# Designing a nanobody against a Maricaulis BLUF domain-containing protein

The target, a BLUF domain-containing protein from Maricaulis: MLQPDVRMLHRMVLAARSKIDTGPGALNGAFGSVLASCMRTSVAEGVTGGMVVEAGHFLEVLEGGDEALCAYHDRAANDDRVDGLQVLEFVPVLRREYATWAVAVSKPGVTQPDLMVAINEKRAGPFAVSQHVRRVLKTGVLAETPPLCVAA

The starting nanobody, numbered sequentially like the target: QVQLQESGGGLVQAGGSLRLSCTVSGRTDDINVLGWFRQAAGKGREFVAAMFWRNGLTYHTDSVKGRFTISKDSAKNTMYLQMNSLKPEDTAVYYCAHLEPGKSQYLAEEYDNWGQGTQVTVSS

Co-folded model of the target and the binder:
């Protein structure tokens, strides 16, 4: 019998900057395309977790099989819209904490500018990022825009 | 705790190659991240590359991307740094280090265990 906990489930914490405009007034095809790519990966590869978009940054907590998470990482590392990609954590875990995949945009009042500075200076730890992702997903507006690109 | 020992340093002409080794002993069941750092004379320790040991995912600093390759031999508990197309600015003491979970792999001060270092000197 396989040992699913060891093989199947890992957690990856990522941070990166966007080379494209992610602001609300510039939510256009480019941002929608990023969201569609993230959602397609979640559906196809059994990845769950959350993404926060804040101040031109993408912060992500991902759960899934180690091969699926590595593939996700490799796509992000080779994506021209992504800059400064950091893998802050990649560890086996015993159980999922996220049942689905969700994306949220930080609202005024829930942003953490000091964390964004720490990410830019490569001094952010995975705990600060993962807690912020959890907080924004609990309190923020989910940006589950139905991406027209997912069907493509 | 884990113990780390580097080897493979030496003198090499610009354009040459070296392979560094980092052998891990002690509590090898708990290896999380192994990293390579380097320290040139009068400078701080600079991140070079790291590997998430269990799954082999690797990451390199931009200045060595395409020239340096990190790999492992799990049976020997050994990480390697293959350094190609060496330049004089690659001259440094190279260290391997181990990082426990929950810390940033890019910050030297966060790493928990260090080897003693191996000198790499690249002549022009």
């Amino acid at each position: 019998m396989l040992q699913p906990d060891v093989r199947m489930l890992h957690r990856m914490v990522l941070a990166a900057r966007s080379k494209i405009d992610t602001g609300p007034g510039a939510l256009n095809g480019a941002f929608g395309s990023v969201l569609a790519s993230c959602m397609r990966t979640s559906v196809a590869e059994g990845v769950t977790g959350g993404m926060v978009v804040e101040a031109g940054h993408f912060l992500e907590v991902l759960e899934g099989g180690d091969e699926a998470l590595c593939a996700y990482h490799d796509r992000a590392a080779n994506d021209d819209r992504v800059d400064g990609l950091q893998v802050l954590e990649f560890v086996p875990v015993l159980r999922r904490e996220y049942a689905t995949w969700a994306v949220a945009v930080s609202k005024p009042g829930v942003t953490q500018p000091d964390l964004m500075v720490a990410i830019n200076e490569k001094r952010a730890g995975p705990f600060a990022v993962s807690q912020h992702v959890r907080r924004v997903l609990k309190t923020g507006v989910l940006a589950e825009t139905p991406p027209l690109c997912v069907a493509a | 705790q884990v113990q780390l020992q580097e080897s493979g340093g030496g003198l090499v002409q610009a354009g040459g190659s070296l392979r560094l080794s980092c052998t891990v002993s002690g509590r090898t069941d708990d290896i999380n991240v192994l990293g390579w750092f380097r320290q040139a004379a009068g400078k701080g320790r600079e991140f070079v590359a790291a590997m998430f040991w269990r799954n082999g995912l690797t990451y390199h600093t931009d200045s060595v991307k395409g020239r340096f390759t990190i790999s492992k031999d799990s049976a020997k508990n050994t990480m390697y740094l293959q350094m190609n197309s060496l330049k004089p600015e690659d001259t440094a003491v190279y260290y391997c280090a181990h990082l426990e979970p929950g810390k940033s792999q890019y910050l030297a001060e966060e790493y928990d265990n260090w080897g003693q270092g191996t000198q790499v000197t690249v002549s022009s």

All structures here are computed, and every effect on binding is a prediction drawn from them, not a measurement.

## 1. L107Y

Problem: The nanobody's Leu107, in CDR3, rests against Arg123 in a target loop. What does L107Y do?

Solution: The predicted effect is negative, so the starting nanobody remains the working design. The variant cannot be placed reliably on the target, perhaps because tyrosine's rigid ring is too bulky here.

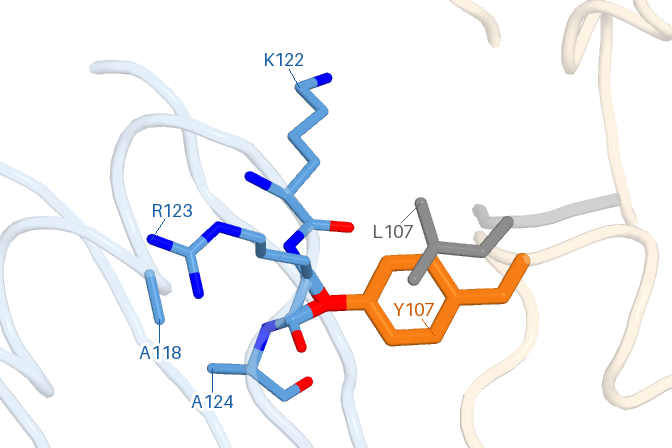
L107Y beside target Lys122 and Arg123, with the old side chain gray, the new one orange and target residues blue. In every panel, a dashed line is a polar contact in that particular model; the description keeps to bonds found in a majority of the models.

## 2. L57M and K103Y

Problem: Leu57 in CDR2 touches the target's His73 and Phe90, while Lys103 in CDR3 only grazes target Leu88 and Pro126. How do L57M and K103Y fare together?

Solution: The pair has a negative predicted effect and is dropped. No dependable binding arrangement emerges, and neither change can be singled out as the cause.

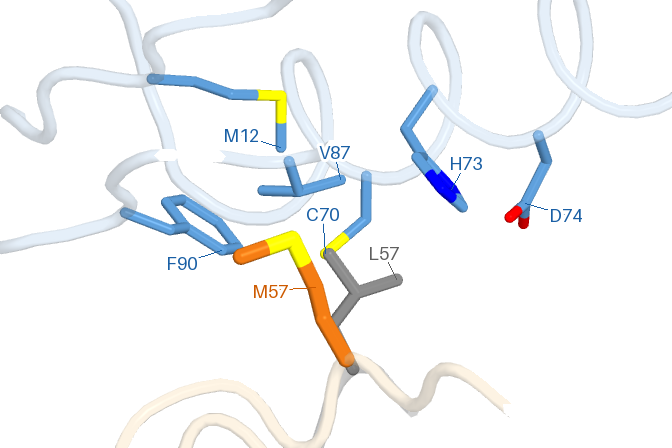
L57M near target His73 and Phe90, with the variant laid onto the earlier design's pose.

## 3. L107N

Problem: L107N replaces the leucine lying against target Arg123 with a small polar amide. What follows?

Solution: The predicted effect is positive, and this becomes the working design. Asn107 makes no lasting target contact, but the nanobody's Asn55 gains a hydrogen bond to target Asp66. The binder may settle slightly differently, as nothing at position 107 itself explains the gain.

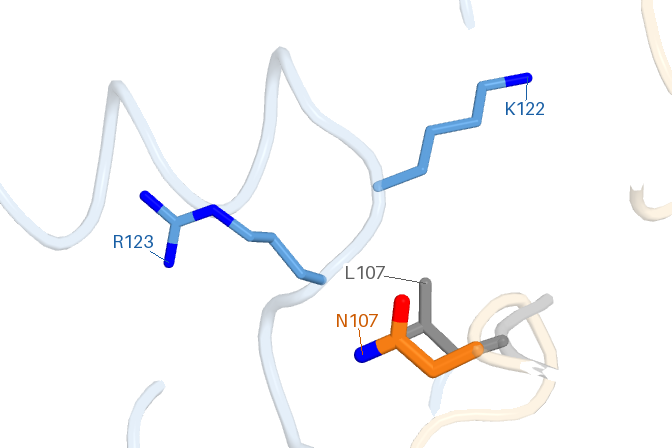
L107N beside target Lys122 and Arg123.

## 4. F52K and Q105W

Problem: Phe52 in CDR2 lies across Val87, Glu89 and Phe90 of a target strand. Gln105 in CDR3 hydrogen-bonds to that strand's backbone at Val87 and Leu88 and leans on Leu88. What happens with F52K and Q105W?

Solution: The predicted effect is strongly negative, and both are discarded. The modelled complex becomes too uncertain to read. Putting a charge in place of a ring could be responsible, as could swapping an amide for a bulky indole.

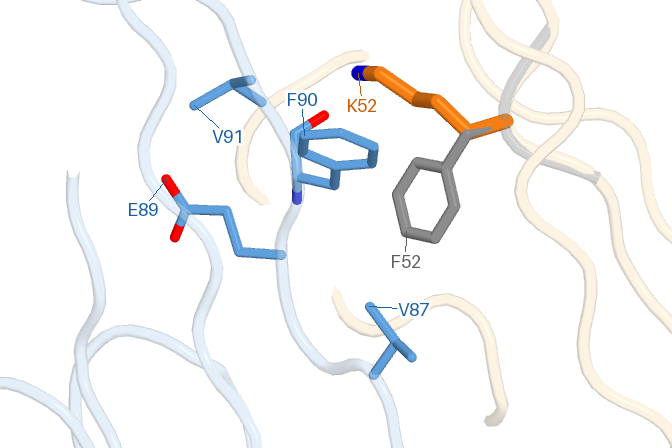
F52K near target Val87, Glu89 and Phe90, with the variant laid onto the earlier design's pose.

## 5. F52V

Problem: F52V keeps position 52 hydrophobic but removes the ring covering target Val87, Glu89 and Phe90. How does it compare?

Solution: A large negative effect is predicted, so Phe52 stays. The variant finds no convincing placement. Valine is probably too short to cover the same stretch of strand.

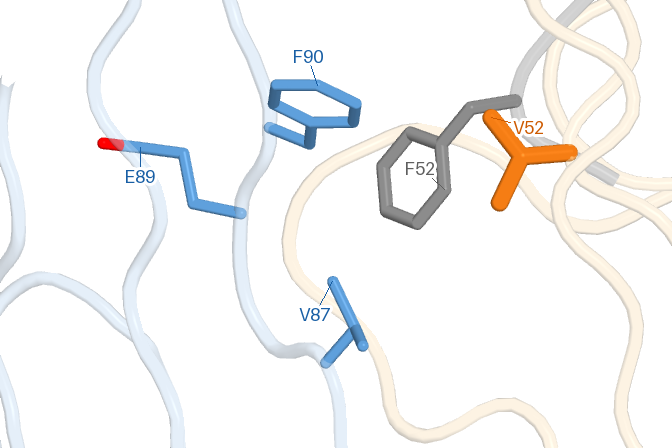
F52V beside target Val87, Glu89 and Phe90.

## 6. N55T

Problem: Asn55 in CDR2 hydrogen-bonds to target Asp66 and touches Phe90. What is the effect of N55T?

Solution: The prediction is positive, and Thr55 joins Asn107 in the working design. Threonine keeps the Phe90 contact and gives up the hydrogen bond. Its compact, methyl-bearing side chain may suit the aromatic neighbor better, and an exposed hydrogen bond often adds little because water competes for it.

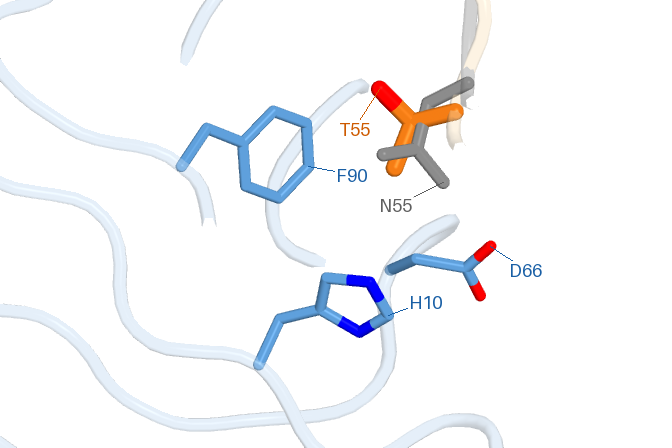
N55T among target His10, Asp66 and Phe90.

## 7. N32D

Problem: Asn32 in CDR1 just brushes the target's Phe90 and Val91. What comes of N32D, which adds charge with little difference in shape?

Solution: Here the predicted effect is negative, and Asn32 is kept. Aspartate makes the same faint contacts. Its charge may be unwelcome beside these nonpolar residues, though the contacts do not settle the matter.

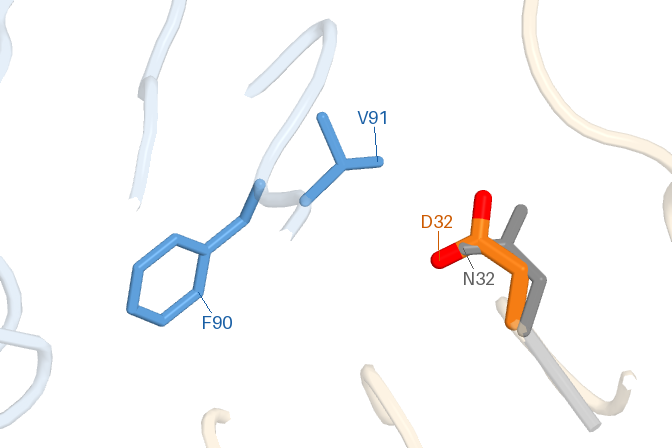
N32D next to target Phe90 and Val91.

## 8. L57M

Problem: Leu57 now sits between the target's helical Cys70 and His73 and its strand residues Val87 and Phe90. What does L57M do alone?

Solution: Its predicted effect is negative, so leucine stays. Methionine retains those partners and reaches target Met12, but the nanobody's Gln105 loses its side contact with Leu88. The longer, more flexible chain may fit less snugly despite touching more.

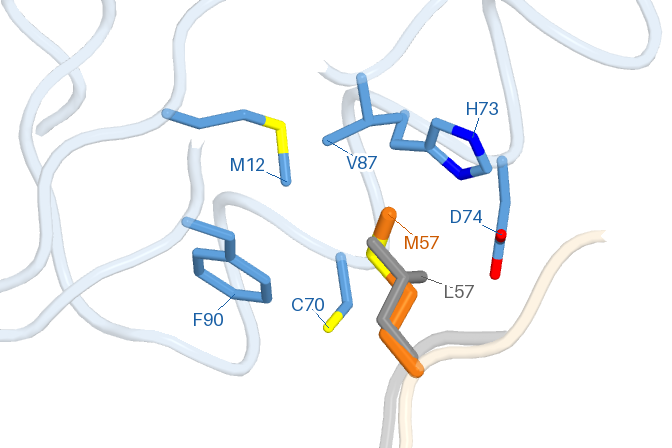
L57M among target Met12, Cys70, His73, Val87 and Phe90.

## 9. F52I

Problem: F52I puts isoleucine, a larger hydrophobic residue than valine, where Phe52 meets target Val87, Glu89 and Phe90. What is the outcome?

Solution: The change is rejected, with a strongly negative predicted effect. Again the binding geometry is unresolved. Together with the valine result, this suggests that hydrophobicity alone cannot replace a broad, flat ring.

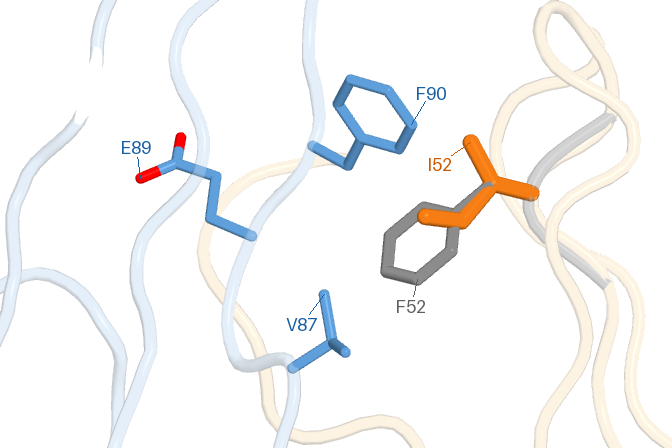
F52I near target Val87, Glu89 and Phe90, with the variant laid onto the earlier design's pose.

## 10. S104P and N107L

Problem: In CDR3, Ser104 skims the target loop at Lys122, Arg123 and Ala124, and Asn107 skims Lys122 and Arg123. How do S104P and N107L fare together?

Solution: The predicted effect is strongly positive, giving a working design with Thr55, Pro104 and the original Leu107. Proline nestles against Arg123, Ala124 and Gly125, while leucine regains its Arg123 contact. Proline may stiffen CDR3 and offer the loop a nonpolar surface. Since asparagine outperformed leucine in design 3, proline is a tempting explanation, but its contribution is not isolated.

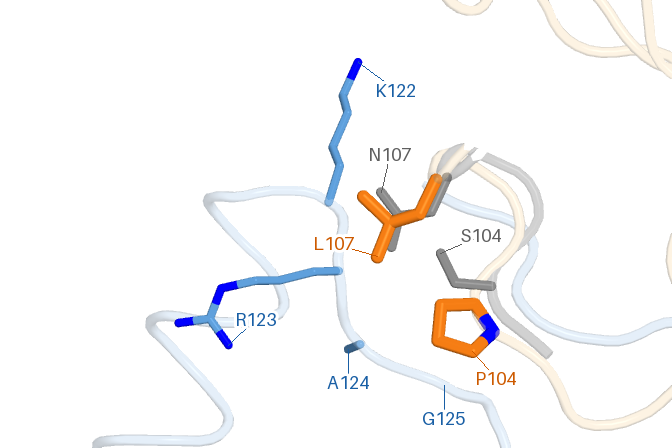
S104P and N107L along the target loop from Lys122 to Gly125.

## 11. L57M

Problem: With CDR3 altered, Leu57 still touches target Cys70, His73, Val87 and Phe90. What does L57M do in this setting?

Solution: Once more the predicted effect is negative, and the working design stands. Methionine again adds Met12, this time with no contact lost elsewhere. That points to the fit or flexibility of methionine itself as the likelier cost.

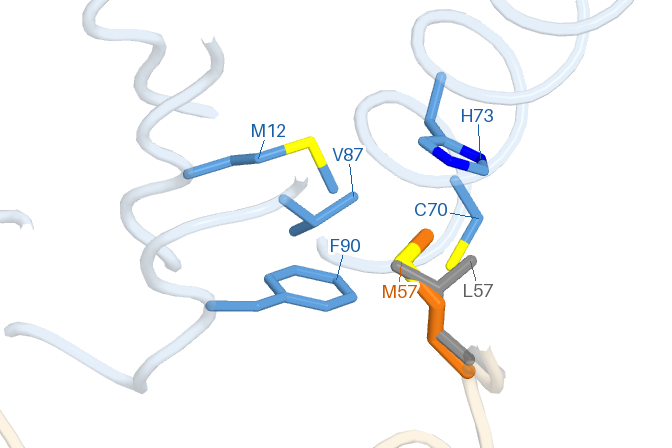
L57M surrounded by target Met12, Cys70, His73, Val87 and Phe90.

## 12. T55M and P104V

Problem: Thr55 now touches target His10 and Phe90, and Pro104 lies along Arg123, Ala124 and Gly125. What results from T55M with P104V?

Solution: Together they give a negative predicted effect, and neither is kept. Met55 trades His10 for Asp66 while holding Phe90. Val104 touches only Arg123, and the nanobody's Gln105 slips off Leu88. A looser CDR3 is plausible, but methionine may share the blame.

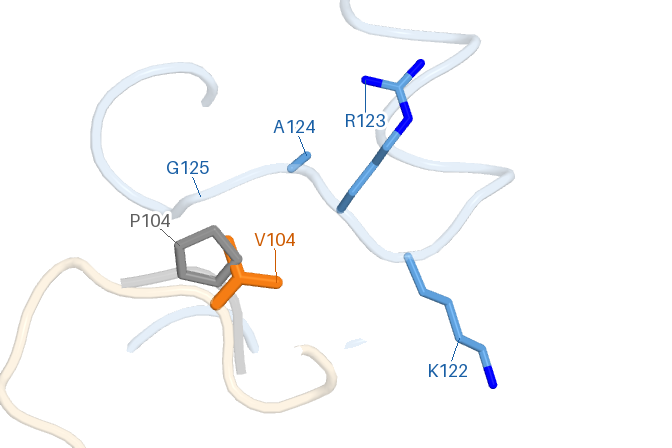
P104V beside target Arg123, Ala124 and Gly125.

## 13. F52Y

Problem: F52Y adds a hydroxyl to the ring lying on target Val87, Glu89 and Phe90. How does it fare?

Solution: The effect is predicted to be negative, leaving Phe52 in place. Tyrosine keeps those contacts and adds hydrogen bonds to the backbone of Val87 and Glu89. The milder penalty than for valine or isoleucine supports the need for a ring, but the new bonds may not repay stripping water from the hydroxyl.

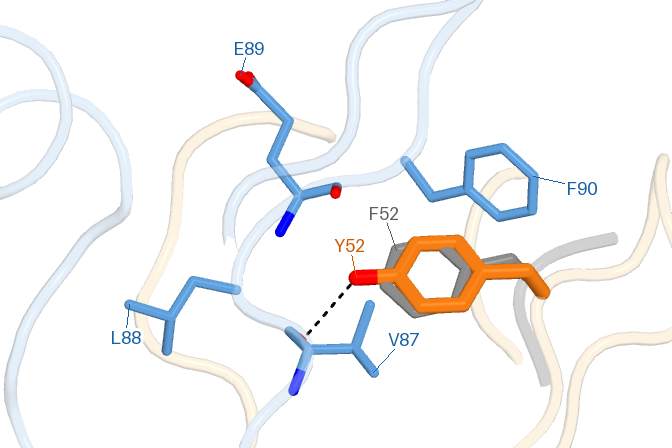
F52Y against the target strand from Val87 to Phe90.

## 14. Q105T

Problem: Gln105 hydrogen-bonds to the backbone of target Val87 and rests on Leu88. What happens with the shorter polar side chain of Q105T?

Solution: Gln105 stays, because the predicted effect is negative. Threonine preserves both interactions, so the contacts leave the decline unexplained. Glutamine's reach may simply allow better geometry.

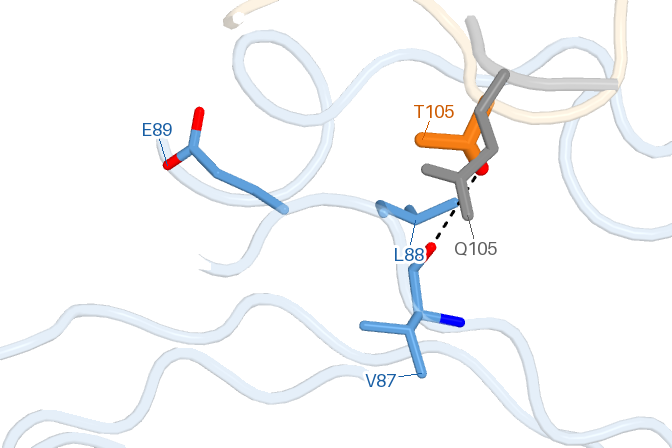
Q105T beside target Val87, Leu88 and Glu89.

## 15. L57I

Problem: L57I moves the branch point of the side chain nestled among target Cys70, His73, Val87 and Phe90, without altering its size. What follows?

Solution: The predicted effect is large and negative, so Leu57 is retained. Isoleucine loses Val87, while the nanobody's Thr55 picks up Cys70. Branching next to the backbone probably fits this site poorly and shifts CDR2.

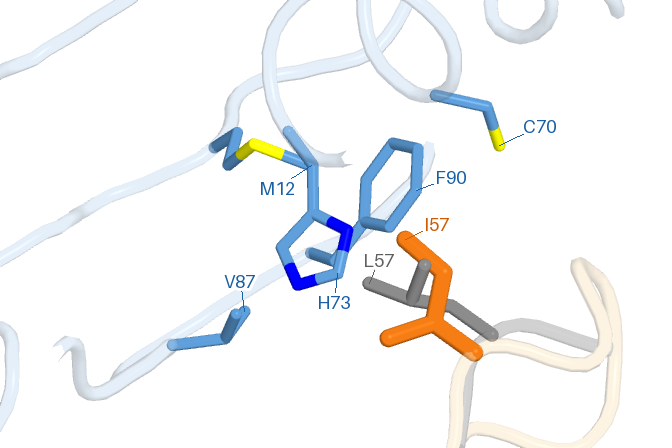
L57I among target Cys70, His73, Val87 and Phe90.

## What this target wants

The best nanobody overall is design 10: QVQLQESGGGLVQAGGSLRLSCTVSGRTDDINVLGWFRQAAGKGREFVAAMFWRTGLTYHTDSVKGRFTISKDSAKNTMYLQMNSLKPEDTAVYYCAHLEPGKPQYLAEEYDNWGQGTQVTVSS

It differs from the start only by N55T and S104P. It is predicted to bind far better, and its interface is modelled with confidence.

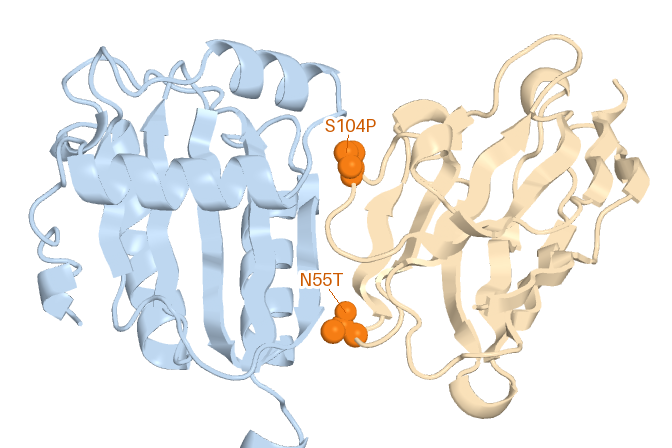
The whole final complex, with the target pale blue, the nanobody pale orange and side chains that differ from the start as orange spheres.

The predictions favor a CDR2 closely fitted to the target strand around Val87 and Phe90. Position 52 wants phenylalanine's plain aromatic ring, position 57 wants leucine's particular shape between helix and strand, and position 55 does best with compact threonine beside His10 and Phe90.

In CDR3, they favor glutamine at 105, bonded to the target's Val87 backbone, and the pairing of Pro104 with Leu107 against the Arg123 loop. The nanobody's Arg54 (on target Pro92) and Tyr106 (on target Gln86 and Lys122) also contribute contacts, but are never varied.

The predictions argue against valine, isoleucine or tyrosine at 52, methionine or isoleucine at 57, aspartate at 32, threonine at 105 and tyrosine at 107. On this surface they appear to reward close fit more than extra contacts or hydrogen bonds.